# Side-chain swaps in an antibody Fv against a DUF6968 protein

The target is a DUF6968 domain-containing protein from Phenylobacterium: MTIIAEQTLDLSFTSDKLAARLFAPEQKDEETWVCRFEIGAPINESLDAQGVSSLQALALALKSLSAALYSSELYRNGQLGAFGEFNGYLGIPAPGIFKDIAPFTF

The starting Fv, numbered sequentially along each chain, is: VH: QITLKESGPTLVKPTQTLTLTCTFSGFSLSTSAVAISWIRQPPGKALEWLALIFSNDLEINNPSLKSRLTVTKDTSKNQVVLTMTNMDPVDTATYYCARMTLLFDYDYWGQGTLVTVSS VL: DIQMTQSPSSLSTSVGDRVTITCRASQGIDTSLAWYQQKPGKAPKLLIYEAAVRASGVASRFSGSGSGTDFTFTISSLQPEDVATYFCQQTERAPGTFGQGTKLEIK

Here is the predicted structure of the unmutated complex.
Amino acid sequence: MTIIAEQTLDLSFTSDKLAARLFAPEQKDEETWVCRFEIGAPINESLDAQGVSSLQALALALKSLSAALYSSELYRNGQLGAFGEFNGYLGIPAPGIFKDIAPFTF
Amino acid sequence: QITLKESGPTLVKPTQTLTLTCTFSGFSLSTSAVAISWIRQPPGKALEWLALIFSNDLEINNPSLKSRLTVTKDTSKNQVVLTMTNMDPVDTATYYCARMTLLFDYDYWGQGTLVTVSS
Amino acid sequence: DIQMTQSPSSLSTSVGDRVTITCRASQGIDTSLAWYQQKPGKAPKLLIYEAAVRASGVASRFSGSGSGTDFTFTISSLQPEDVATYFCQQTERAPGTFGQGTKLEIK
């Protein structure tokens, strides 16, 4: 599987980085495309998002990846950051449900 | 096989506190980026979202009911517990627990439990 | 809260007919919309998510389309087992509000 995008994320308790990766969409059958994301340790989350086109599968994979990051325990505890900052923004938009309900930054 | 099941009392008197337990299998909240949600359906009426709890303990409650609701989890037992205070006859409904995906739809539901609130 | 207005409230058609149900959001929700089927005495079943993506194991006669505020759910050829109430749900913002439902019956 081919990585097409990556974001390295900062951890407040170590100099090690956490990688979030998107892979090239692949056609599963005539009507279904699959796009995988992977998030490294310590989150350790991966999922194959589905869509009716390669672009939609990619968009839904990114949305799901974002949901996994912004809902993580590391994020809730202020331990997950991006670009050297721990200010609540992770370099990608958060799903609306998290903006409406949490007193999180950004 | 993913399953969810609601358990608890089916009859509650007005002003009492309702406690419902959702027991699930086939997935784990400790290693999954999903949430468990409580949803109710009064007889003949639309579904109403009550509350949800994520694997990271983030709890989100329906604002119109939030003073009455508490959701807790025990990941070692694969259980989520809803507590709802000061029950009233208008709270009579079928109560469901359901698994929420990372796109916020509900892909697996319990069978539901009817809770009747009456004197 | 985002209000979901669903129409029609009930529908009676024949086996083999094309069925169309609509759902309108009170504000833009992009494609964050799901459709559920609920048979009497049973829990809802997810059919469509993100407006158009069929859930796993859902028959190809079920489809969805739309974006923004106007959404359509279609059964291309109604089958006897499709007798149920169908609900939409917006999945964009908390609380995730549901439509009032469309009761589908066969003549």

Every structure and outcome here reflects a computed view of the interface, not a laboratory measurement.

## CDR-H3 and the surrounding loops

The first step is VH F54Q + VH F104V, and predicted binding is weaker. VH F54 rests against target S71 and F98, while VH F104 covers target P95, I97 and F98. Glutamine only grazes its neighbors, and valine holds no lasting contact. Lost nonpolar coverage is a likely cause, though the swaps cannot be judged separately. The starting design remains the incumbent, the best so far.

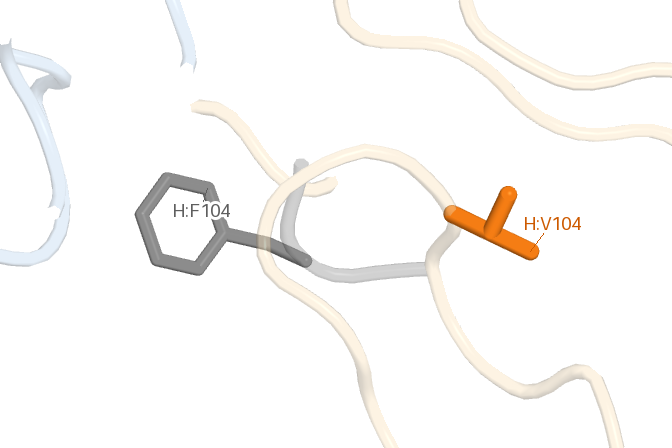
VH F104V, with the old binder laid onto the new pose, the old side chain gray and the new one orange; target residues, otherwise blue, are too distant to draw. Dashes in these pictures mark polar contacts in a single prediction; some don't hold up in repeat predictions, and the text doesn't count them.

VH L103T + VL Y49S is expected to hurt. VH L103 lies against target L60 and K63, whereas the shorter, more polar threonine just brushes target L60 and S64. Neighboring VH L102 also loses target A67 and A68, suggesting that CDR-H3 sits less snugly. In the framework, VL S49 gives up tyrosine's faint contact with target Q50.

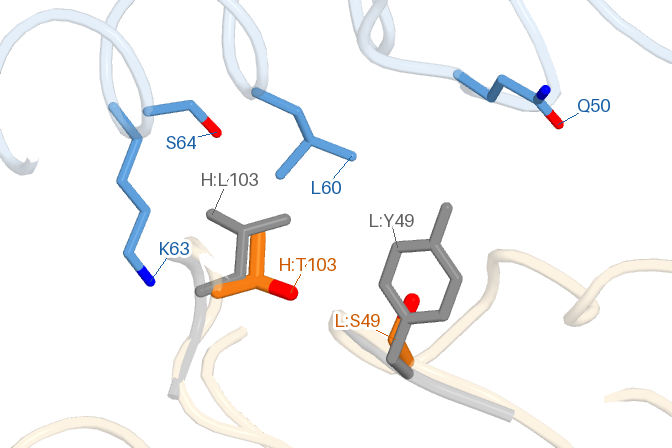
VH L103T + VL Y49S with target Q50, L60, K63 and S64.

The next pair, VL R54I + VL E92R, is predicted to be deleterious. In CDR-L2, isoleucine cannot replace arginine's salt bridge to target E31. In CDR-L3, the backbone hydrogen bond from VL E92 to target I97 gives way to glancing contacts with target G96 and I97. Either loss could contribute.

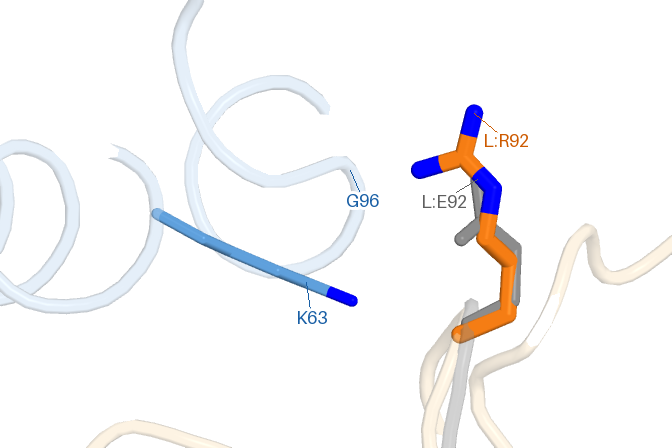
VL E92R with target K63 and G96.

With VH F104Y + VL A94G, predicted binding is weaker. Tyrosine keeps target P95 and I97 but loses F98, and VH A33 stops packing against target E45. VL position 94 skims target I97 and D100 both before and after. The added hydroxyl or glycine's flexibility might be costly, but the contacts do not settle which.

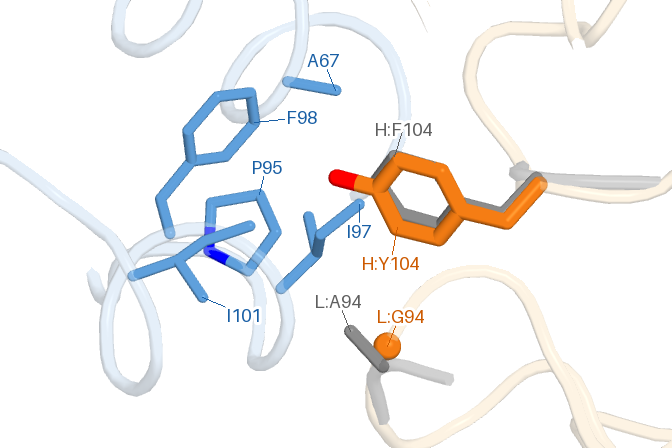
VH F104Y + VL A94G with target A67, P95, I97, F98 and I101.

## CDR-H2 and the patch around target F98

VH F54R + VL E50F is predicted to be harmful. Arginine trades target F98 for a salt bridge to target E45 and hydrogen bonds to S71. VL F50 lies against target L60 and K63, but glutamate's salt bridge to K63 disappears, as does the hydrogen bond from VL S32. Depriving that lysine of polar partners may outweigh arginine's gains.

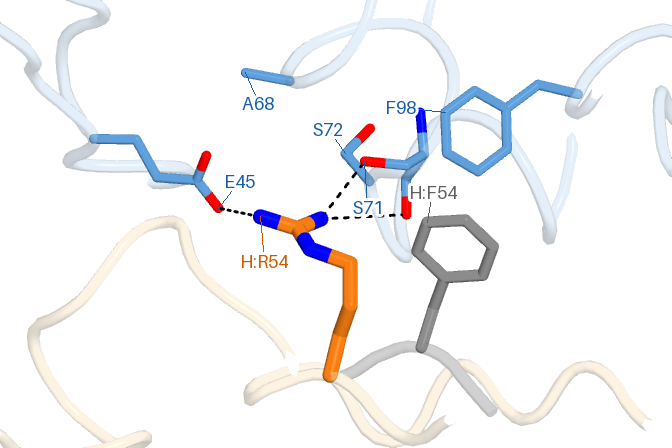
VH F54R with target E45, A68, S71, S72 and F98.

The prediction for VH I60F + VH D105N is neutral. Phenylalanine meets target I101 as isoleucine does, and VH position 105 has no stable target contact in either form. VH D57 loses its backbone hydrogen bond to target R76 without evident net cost. With no gain, the incumbent stays.

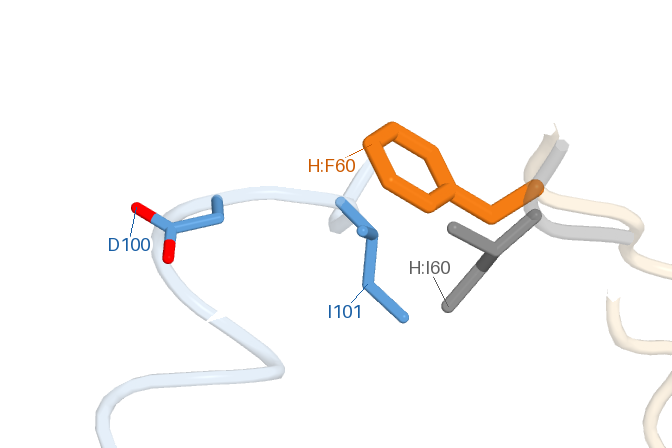
VH I60F with target D100 and I101.

VH F104R + VL Y49M is predicted to be harmless, but is not kept. Arginine retains target P95 and I97, plausibly through its long aliphatic stem, while losing F98. Methionine drops the faint contact with target Q50. Elsewhere, VL T31 gains a hydrogen bond to target K63, and VH packing is gained and lost in several places, so the effects may cancel.

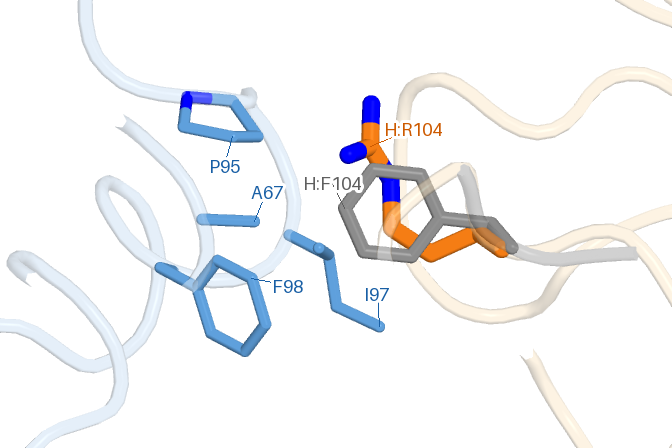
VH F104R with target A67, P95, I97 and F98.

## The surfaces near target L60, E45 and D100

Predicted binding is far weaker after VH L103E + VL R93N. Glutamate replaces leucine's packing against target L60 and K63 with only marginal contacts. Asparagine forfeits the salt bridge to target D100 and merely grazes G96. The pair probably pays both for placing a charge beside nonpolar surface and for removing a well-matched one.

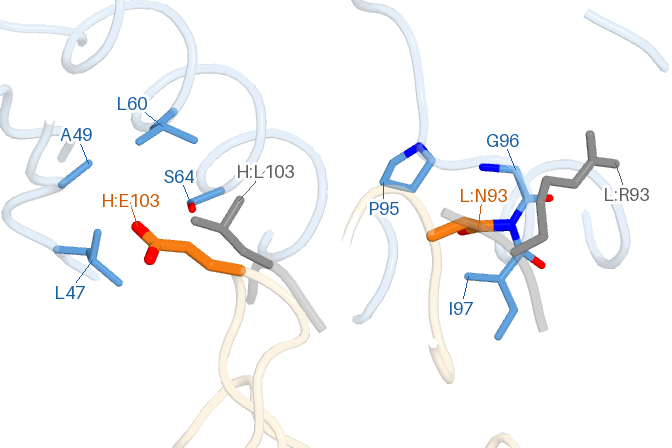
VH L103E + VL R93N with target residues including L60, S64, G96 and I97.

VL V53Q + VL R54N is expected to hurt. Where valine leans on target Q50, glutamine hydrogen-bonds to target Q56 and rests against L60. Asparagine, however, loses the salt bridge to target E31. Both steps that remove VL R54 weaken predicted binding, which suggests that the bridge matters, although neither isolates it.

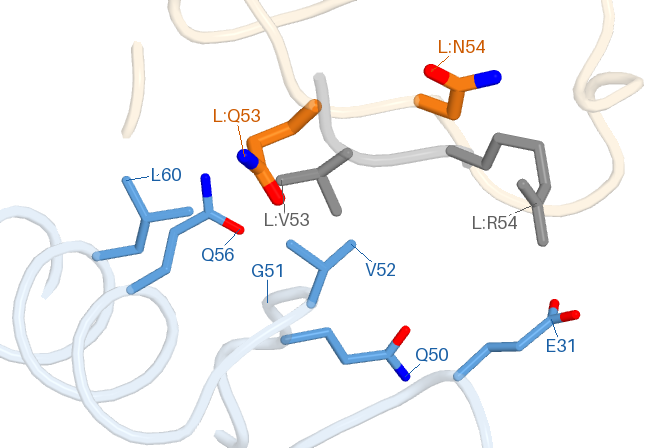
VL V53Q + VL R54N with target residues including E31, Q50, Q56 and L60.

VH T31G + VH L102E is predicted to be strongly deleterious. VH position 31 stays at the fringe of target E45. VH L102, by contrast, nestles against target S64, A67 and A68, and glutamate abandons that packing while bringing a negative charge close to target E45. Repulsion combined with lost hydrophobic contact is the likeliest explanation.

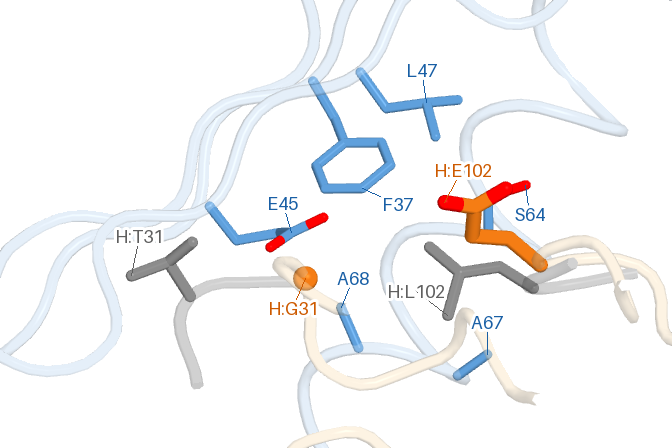
VH T31G + VH L102E with target F37, E45, L47, S64, A67 and A68.

Predicted binding is essentially unchanged by VH L52I + VL R93H, so the incumbent stands. Isoleucine loses only a slight touch on target I97. Histidine replaces the salt bridge to target D100 with a hydrogen bond, and the backbone of VL A94 also bonds to that aspartate. Hydrogen bonding appears to be an adequate substitute here.

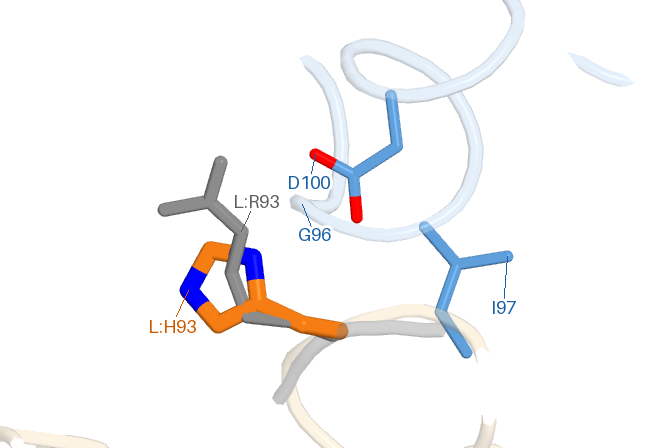
VL R93H with target G96, I97 and D100.

## CDR-H1 and its neighboring loops

VH S32R + VL V53Y is predicted to be harmful. Arginine turns serine's marginal contact with target E45 into a salt bridge, and VL position 53 shifts from target Q50 to Q56 and L60. Meanwhile, VH A33 loses packing on target E45, VH F54 leaves target S71, and VH D57 no longer bonds to target R76. These mixed changes do not clearly explain the result.

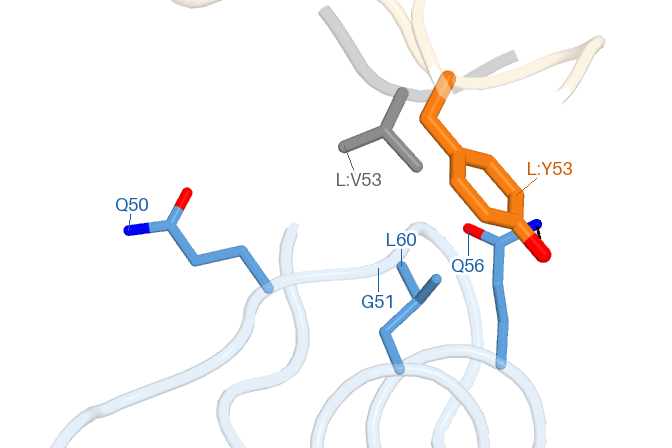
VL V53Y with target Q50, G51, Q56 and L60.

With VH S32V + VH A33L, predicted binding is stronger, and this design becomes the incumbent. Valine has no lasting target contact, where serine grazes target E45. Leucine keeps alanine's packing against target E45 and A68, though not the backbone hydrogen bond to E45. CDR-H2 also adjusts: VH N56 and VH L58 gain contacts with target S71, while some others from that loop lapse. The larger side chain at VH position 33 may fill space better, but the credit belongs to the pair.

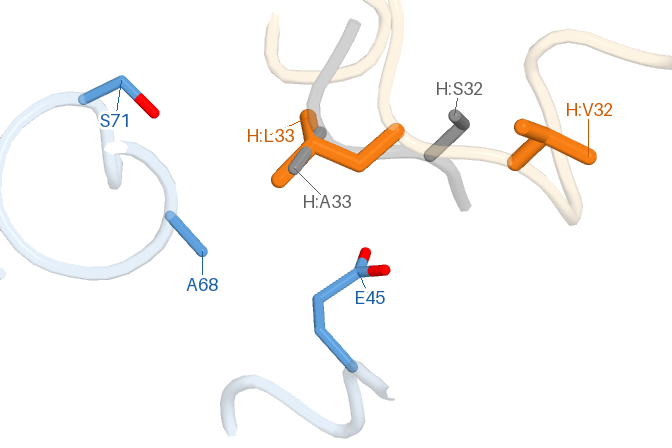
VH S32V + VH A33L with target E45, A68 and S71.

On this new background, VH L103P + VL A52I is expected to hurt and is discarded. Proline keeps target K63 but loses L60, and isoleucine gives up a faint contact with target V52. New CDR-H1 contacts with target E45 apparently do not compensate. Like threonine and glutamate, proline at VH position 103 loosens the hold on target L60, a plausible shared cause.

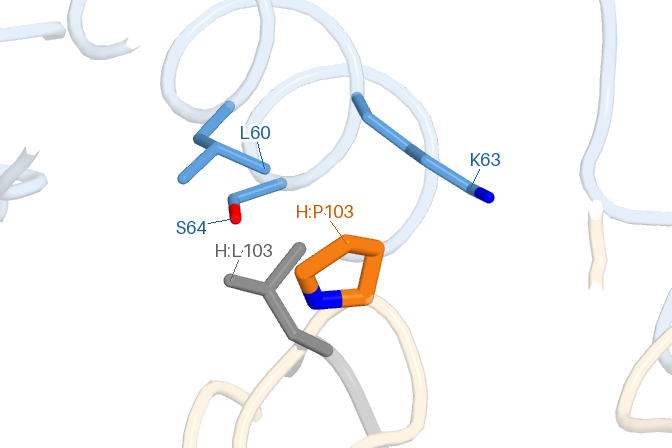
VH L103P with target L60, K63 and S64.

VH T31S + VH N56S is predicted to be beneficial, and both swaps join the incumbent. VH S31 hydrogen-bonds to target E45, where threonine has no stable contact. VH S56 keeps the bond to the backbone of target S71 and exchanges asparagine's other hydrogen bonds for packing against target S72, E73 and R76. VH V32 now meets target I43, E45 and A68, although VH L33 leaves A68 and VL E92 loses its bond to target I97. The smaller side chains may let CDR-H1 and CDR-H2 settle closer.

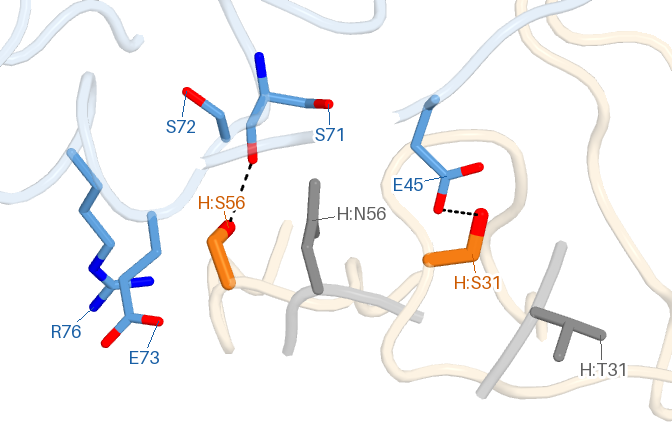
VH T31S + VH N56S with target E45, S71, S72, E73 and R76.

VH F54Y + VL A94L is predicted to be neutral and is not carried forward. Tyrosine preserves the ring's contacts with target S71 and F98, and leucine rests on target I97 as alanine now does. VL E92 regains its backbone bond to target I97, perhaps offset by VL R93 approaching the like charge of target K99.

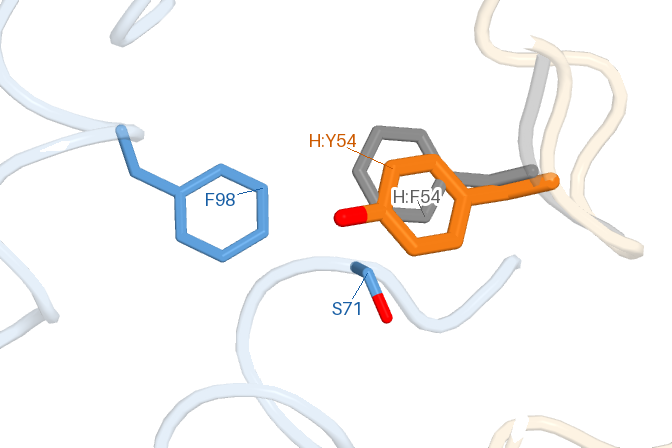
VH F54Y with target S71 and F98.

## The whole interface

The best design carries VH T31S + VH S32V + VH A33L + VH N56S. Its modelled interface is confident, and its predicted binding is far stronger than that of the start.

Its sequence is: VH: QITLKESGPTLVKPTQTLTLTCTFSGFSLSSVLVAISWIRQPPGKALEWLALIFSSDLEINNPSLKSRLTVTKDTSKNQVVLTMTNMDPVDTATYYCARMTLLFDYDYWGQGTLVTVSS VL: DIQMTQSPSSLSTSVGDRVTITCRASQGIDTSLAWYQQKPGKAPKLLIYEAAVRASGVASRFSGSGSGTDFTFTISSLQPEDVATYFCQQTERAPGTFGQGTKLEIK

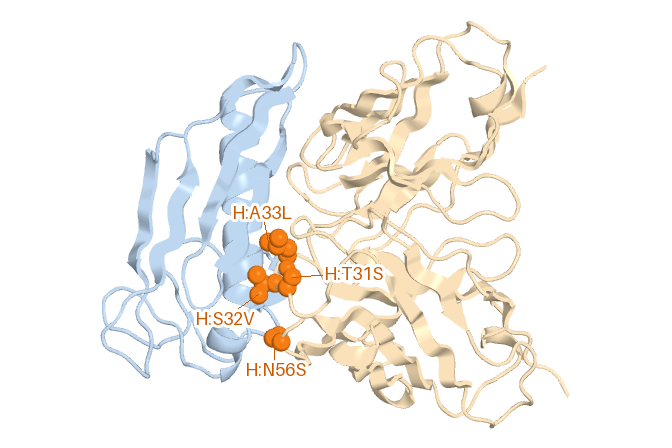
The final complex, with the target pale blue, the binder pale orange and the side chains that differ from the start as orange spheres.

Because every step pairs two swaps, preferences at single positions are inferences. The predictions favor a nonpolar center, with VH L102 against target F37, S64, A67 and A68, and VH L103 against target L60 and K63. VH position 54 suits an aromatic ring on target S71 and F98. VH position 104 appears to need enough reach for target P95 and I97: phenylalanine serves and arginine is tolerated in one pairing, but the tyrosine pairing shows that reach is no guarantee.

Around that center, the predictions favor serines at VH positions 31 and 56 and aliphatic side chains at VH positions 32 and 33. They also favor matching the target's charges, with VL E50 at target K63 and VL R54 at target E31.

They argue against glutamate at VH position 102 or 103, shortening the central hydrophobic side chains, and breaking the CDR-L2 salt bridges. Nor is a new salt bridge enough in itself, since both steps that offer target E45 an arginine weaken predicted binding.